Researcher: The target is bacterial taurine dehydrogenase, small subunit.

Target sequence: MTKTLTAQDLSDTFDAFNRHDVDGVMTHFADDCVFYTVGGDEAYGAKVEGAEAIAKAFSAVWAGMKDAHWDHHSHFVHGDRAVSEWTFSGTGADGMRIEAQGADLFTLRDGKIIVKQALRKSRPPFKA

Starting minibinder: SKRMEEADRLIGKLMASEARRFIDRIEQAGAGSPLTPDELAAFKAELAKVKNLDEFLAVNDRMRELAQR

Modelled complex:
């Protein structure tokens, strides 16, 4: 049976991100997946390897920003690639608001995510 | 496990680095933060010393509490 990740699967994944439900988020991640973060010092941001470490990274985002939210509005799958588009929002610990459009670029294998590369507009934080 | 301890250190340092960059942008933009310039500078210095996720979350929680005073 050939597994195919769908746009609905991605929509469900971002709904899980918005519930801060790490198990729901990780449903479609391969054990050997790689996550390239928005921030970091390298051209690709920073690299988090493996489903367990990635789950910890996602949980850390929620722990660091209690109202983190992805207003996702577009999911596209073509072959072994996919894109999700969203507006990220939240309140930083410094009391400033973050709100910026972004996207995740996915690479898929056998219906699982093996690469998630996050990109986000570089809008400055602003007064709540 | 050893691999998860390494991930914990990576994630903590990453998030601390990102928090420092956000503070830099607040300072550059002259945005009205509820934290004073001296408080922002002090938290940047604390964030620069973070070694793991627990340390990051501790600094972050204190910063959040102060911003909400």
């Amino acid at each position: 049976m050939t597994k195919t990740l769908t746009a609905q699967d991605l929509s469900d994944t971002f709904d899980a991100f918005n519930r801060h439900d790490v198990d729901g988020v990780m449903t479609h991640f391969a054990d050997d997946c790689v996550f390239y973060t928005v921030g970091g010092d390298e051209a690709y941001g920073a690299k988090v390897e493996g489903a367990e470490a990635i789950a910890k990274a996602f949980s850390a985002v929620w722990a660091g920003m209690k109202d983190a939210h992805w207003d996702h509005h577009s999911h596209f799958v073509h072959g072994d690639r996919a894109v999700s588009e969203w507006t990220f929002s939240g309140t930083g610990a410094d009391g400033m608001r973050i709100e910026a459009q972004g996207a995740d670029l996915f690479t898929l294998r056998d219906g699982k995510i093996i690469v998630k590369q996050a990109l986000r507009k570089s809008r400055p934080p602003f007064k709540a | 496990s050893k691999r998860m301890e390494e991930a914990d250190r990576l994630i903590g340092k990453l998030m601390a680095s990102e928090a420092r960059r956000f503070i830099d942008r607040i300072e550059q933009a002259g945005a009205g933060s509820p934290l004073t310039p001296d408080e922002l500078a002090a938290f940047k210095a604390e964030l620069a010393k973070v070694k793991n996720l627990d340390e990051f979350l501790a600094v972050n929680d204190r910063m959040r509490e102060l911003a909400q005073r």

Modeller: Every structure and binding outcome here is computed rather than measured.

Researcher: The first trial is F22R+S33A. How does it fare?

Modeller: It ranks higher and becomes the current lead. In binder helix 1, Phe22 rests against target Ile98 and Pro125. Arg22 keeps the Pro125 contact, forms a salt bridge with target Asp94 and hydrogen-bonds to the backbone of target Met96. In the binder loop, Ala33 still touches Met96 but lacks the serine's hydrogen bond to the Asp94 backbone, and binder Ala67 also leaves Asp94. The new charge pair plausibly outweighs these losses, though this trial cannot separate the mutations.

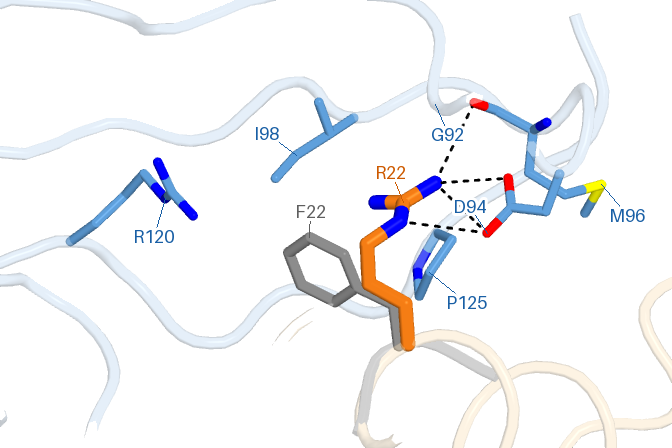
F22R near target Asp94, Met96, Ile98 and Pro125, with the old side chain gray, the new one orange and target residues blue. The close-ups each come from a single predicted structure, whose polar contacts are dashed; the text goes by what most predictions agree on, which may be fewer bonds.

Researcher: What does R25L do on top of those?

Modeller: Predicted binding is about the same, so Arg25 stays. This helix 1 arginine hydrogen-bonds to the backbone of target Ser122 and lies against Pro124 and Pro125; leucine keeps only Pro125. Binder Arg22 trades target Met96 and Pro125 for Ile98, while binder Glu18 gains a hydrogen bond to the target Gly39 backbone, which may compensate.

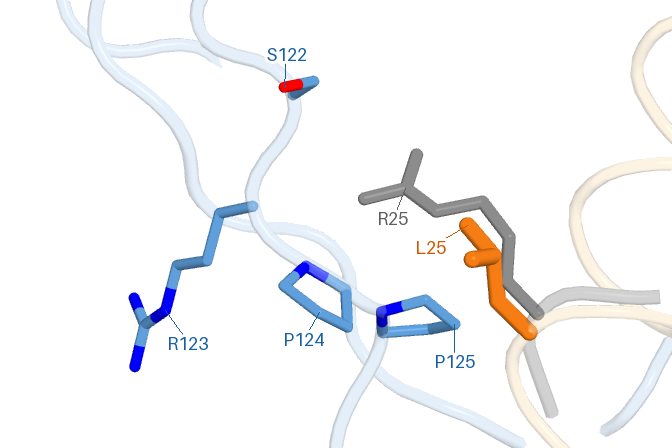
R25L beside target Ser122, Pro124 and Pro125.

Researcher: And M15V+A31D?

Modeller: The pair is predicted to bind far worse and is dropped. Met15 in helix 1 reaches target Ala60, and loop residue Ala31 grazes target Met96; neither replacement holds a steady contact. Binder Met4, Leu14 and Glu18 also lose target Ala53, Thr37 and Gly39, respectively. Short, branched valine may seat the helix poorly, or aspartate may be unwelcome beside nonpolar Met96.

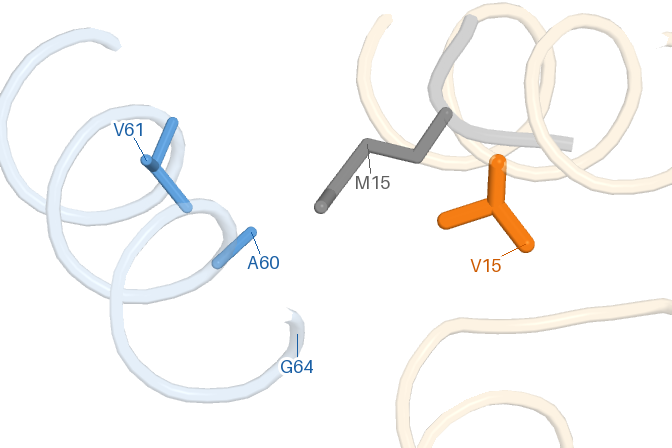
M15V with target Ala60, Val61 and Gly64.

Researcher: What about L53M, in helix 3?

Modeller: It ranks lower, so leucine remains. Leu53 touches target Lys56 and Ala60, whereas methionine meets only Ala60, and binder Met4 loses target Ala53. Leucine's branched shape probably fills this spot better than a flexible, linear chain.

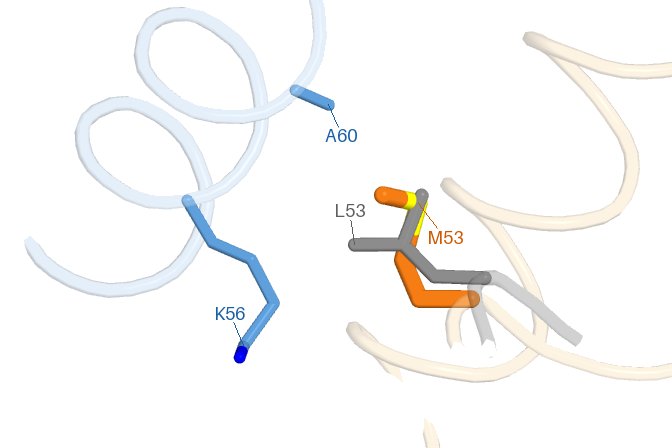
L53M beside target Lys56 and Ala60.

Researcher: What happens with R22A?

Modeller: The modelled interaction gets weaker, and Arg22 is kept. Alanine only brushes target Asp94 and Pro125, giving up the salt bridge and the hydrogen bond to target Met96. Binder Arg64 also loses target Lys66. This single mutation suggests that Arg22's reach and charge matter in their own right.

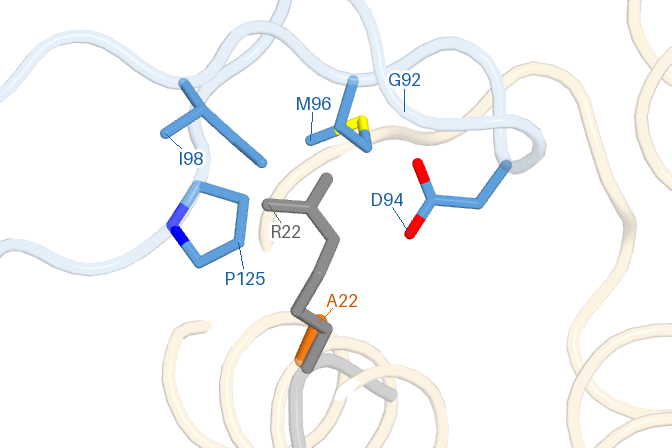
R22A near target Asp94, Met96 and Pro125.

Researcher: How does R64M compare?

Modeller: It is a poorer predicted binder and is set aside. Arg64 in helix 3 hydrogen-bonds to the backbone of target Gly64 and rests against Lys66 and Ala93. Methionine retains only Ala93. It can mimic arginine's nonpolar stem but cannot donate that hydrogen bond, a likely reason for the decline.

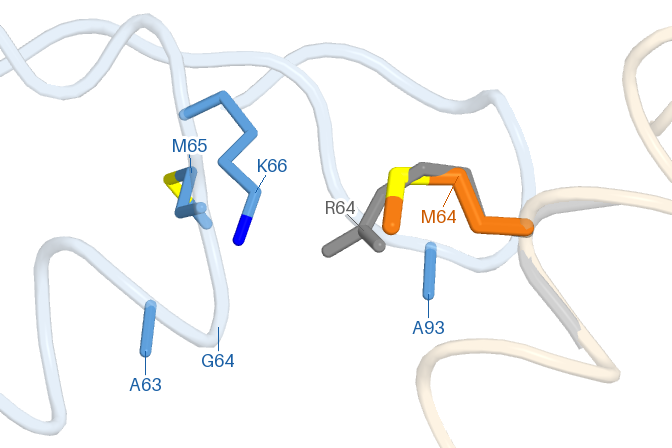
R64M with target Gly64, Lys66 and Ala93.

Researcher: What comes of R21K+L57F?

Modeller: It ranks far lower, and neither mutation is kept. In helix 1, position 21 only skims the target with either side chain. In helix 3, Phe57 adds target Ala60 to leucine's contact with Ala63. The binder's Gly32 backbone gains a hydrogen bond to target Lys127, while binder Ile26 loses target Pro125 and binder Arg64 loses target Lys66. The ring might shift the fit, but these contacts don't explain so large a drop.

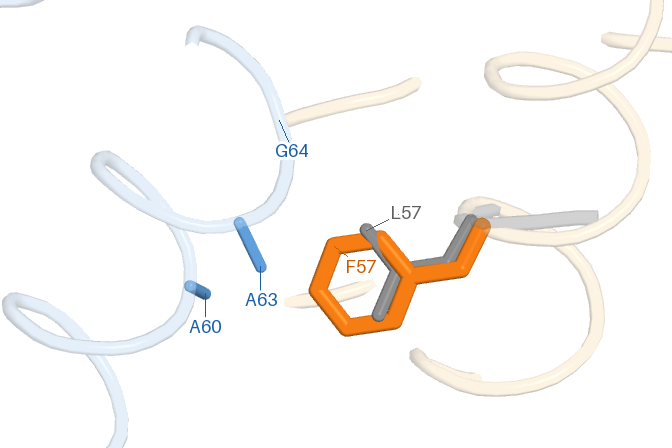
L57F beside target Ala60, Ala63 and Gly64.

Researcher: And I26W, in helix 1?

Modeller: It is predicted to diminish binding, so Ile26 stays. Tryptophan preserves isoleucine's contacts with target Asp94, Met96 and Pro125 and adds a hydrogen bond to Asp94. However, binder Arg22 loses its salt bridge and hydrogen bond, settling against target Ile98, and binder Arg25 leaves Pro125. The large ring seems to gain its bond at its neighbours' expense.

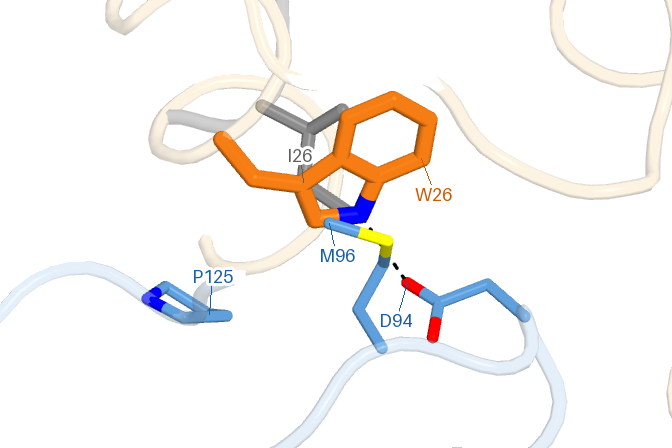
I26W among target Asp94, Met96 and Pro125.

Researcher: What does D8A do?

Modeller: Predicted binding is far worse, and the mutation is discarded. Asp8 in helix 1 lies against target Lys56 and forms a salt bridge with it. With alanine, the binder cannot be placed reliably, so there are no new contacts to interpret. The charge pair may help fix the helix in position.

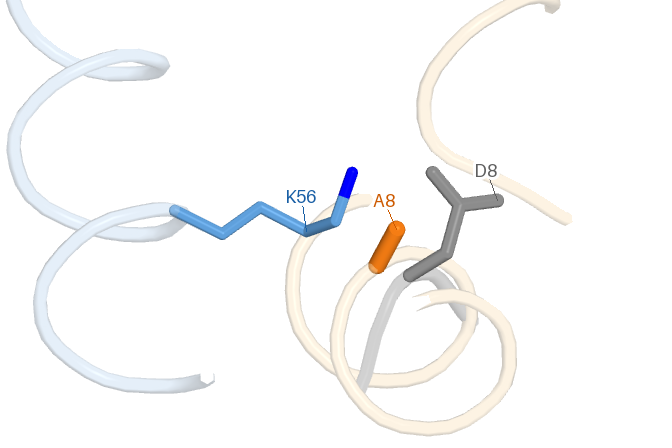
D8A, laid onto the current lead's pose, beside target Lys56.

Researcher: How about R64V?

Modeller: This variant ranks lower, leaving Arg64 in place. Like methionine, valine keeps target Ala93 but loses Lys66 and the Gly64 hydrogen bond. Binder Arg22 also exchanges its bond to target Met96 for contact with Ile98. Long and short nonpolar replacements both fall behind, pointing to a role for arginine's polar tip.

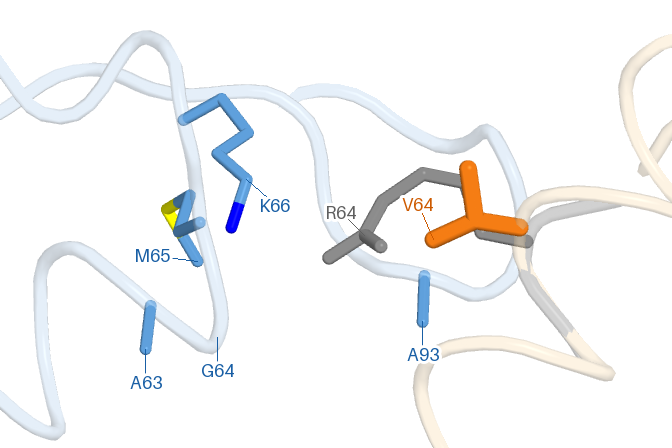
R64V near target Gly64, Lys66 and Ala93.

Researcher: And R22I?

Modeller: It is predicted to bind worse and is not adopted. Isoleucine makes only glancing contact with target Asp94, Ile98 and Pro125. Binder Pro34 picks up Asp94, while binder Ile26 loses Pro125. Nonpolar bulk apparently cannot replace arginine's salt bridge.

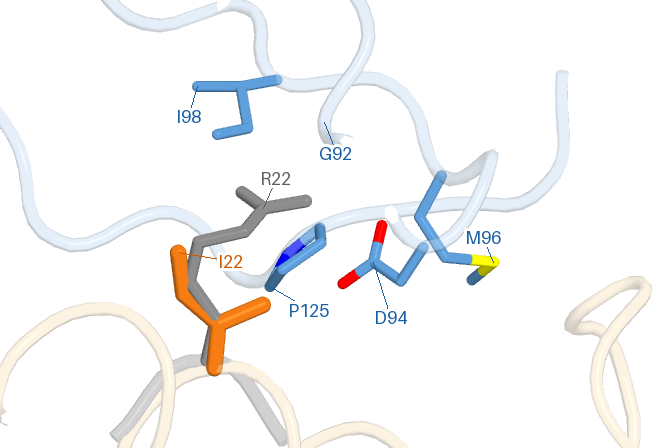
R22I with target Asp94, Ile98 and Pro125.

Researcher: What is the result for D8R+S17R?

Modeller: It is a far poorer predicted binder, so both helix 1 mutations are dropped. No dependable binding arrangement emerges. Ser17 has no steady target contact to lose, whereas Arg8 would replace the salt bridge to target Lys56 with like charges. That explanation fits D8A, though S17R may contribute.

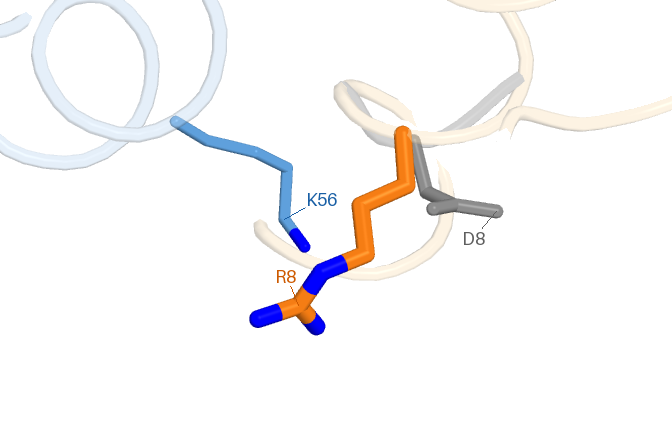
D8R, laid onto the current lead's pose, near target Lys56.

Researcher: How does A31L fare?

Modeller: It is predicted to boost binding and joins F22R+S33A in the current lead. From the binder loop, alanine scarcely reaches target Met96, while leucine sits against it. Covering more of that nonpolar side chain probably supplies the gain. Binder Asp8 loses its close packing with target Lys56 but retains the salt bridge.

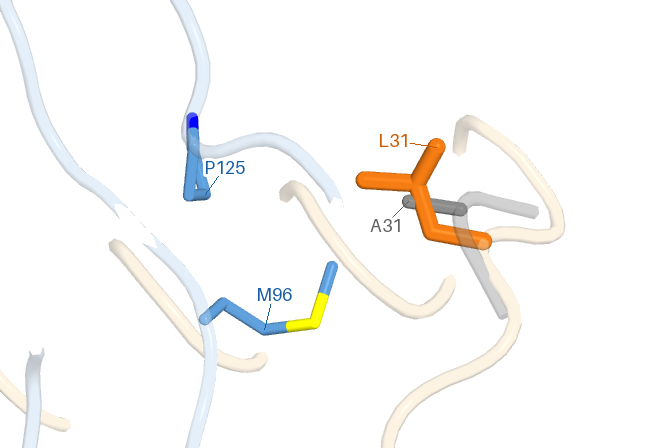
A31L beside target Met96 and Pro125.

Researcher: What about D8N+E18Q?

Modeller: The modelled interaction weakens, so both helix 1 acids stay. Asn8 touches target Lys56 but cannot form a salt bridge, and Gln18 only grazes target Gly39, where glutamate sits closely. Contact with target Pro125 passes from binder Ile26 to Leu31. The lost charge pair is a plausible cause, consistent with the other position 8 variants, but its share is not isolated.

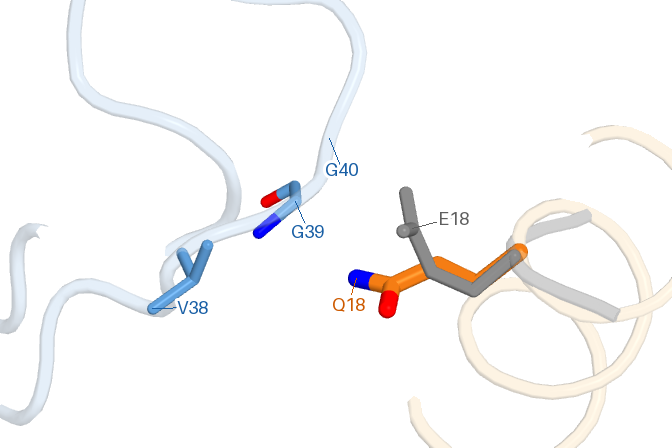
E18Q near target Val38, Gly39 and Gly40.

Researcher: And K51E?

Modeller: It ranks far lower, and Lys51 is retained. Neither residue at this binder loop position steadily touches the target, and the only contact change is binder Asp8 resting against target Lys56 again. The contacts don't explain the result; reversing the charge might affect the binder's fold or longer-range electrostatics.

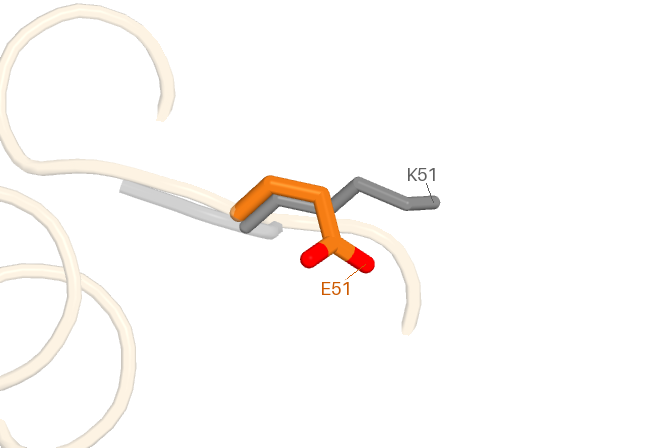
K51E, with no target residue close enough to be drawn.

Researcher: What does G32P do?

Modeller: Predicted binding is essentially unchanged, so the current lead keeps glycine. In the binder loop, Gly32 brushes target Met96 and Lys127, while proline leans on Lys127. Target Pro125 again switches from binder Ile26 to Leu31, and the exchanges appear to balance.

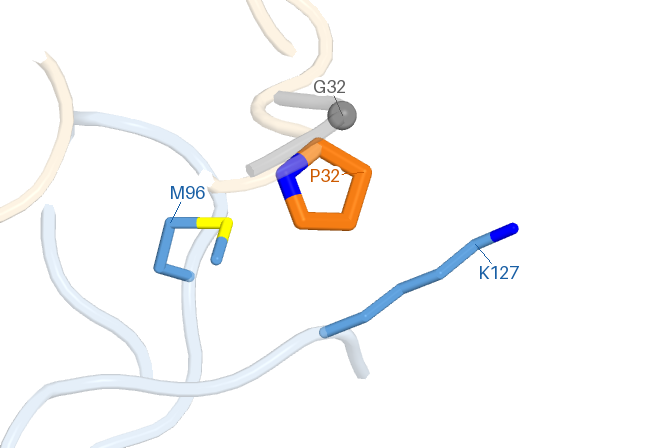
G32P beside target Met96 and Lys127.

Researcher: Which design is best overall?

Modeller: The one carrying F22R+A31L+S33A, which ranks far higher than the start and has a confidently predicted interface.

Final sequence: SKRMEEADRLIGKLMASEARRRIDRIEQAGLGAPLTPDELAAFKAELAKVKNLDEFLAVNDRMRELAQR

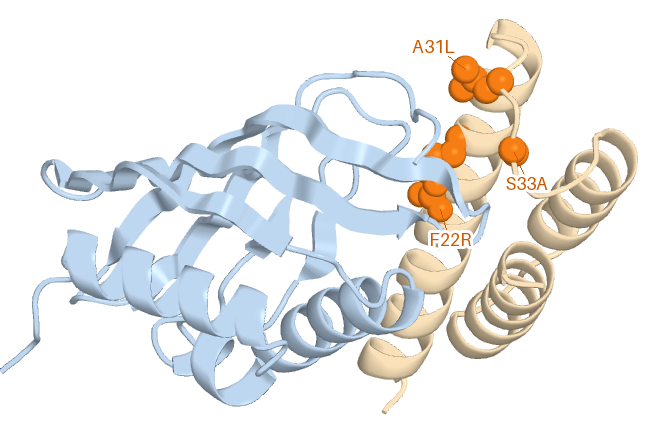
The final complex, with the target pale blue, the binder pale orange and the side chains of binder Arg22, Leu31 and Ala33 as orange spheres.

Researcher: So what does this target want from a binder?

Modeller: The predictions favor complementary charges along helix 1: an acid at position 8 for target Lys56, and arginine at 22 for target Asp94. In helix 3, they favor a long hydrogen-bond donor, Arg64, reaching the target backbone around Gly64.

They also favor fitted nonpolar side chains. Binder Met4, Ile11, Met15, Leu53 and Leu57 line the target helix from Glu52 to Ala63, while binder Ile26, Leu31 and Ala33 gather around target Met96. Binder positions 25 and 32 tolerate leucine and proline, respectively, without predicted gain.

The predictions argue against removing the charge at binder position 8, nonpolar replacements at 22 or 64, tryptophan at 26 and methionine at 53. M15V+A31D and R21K+L57F are disfavored as pairs, and so is K51E alone, even though it lies outside the contact surface.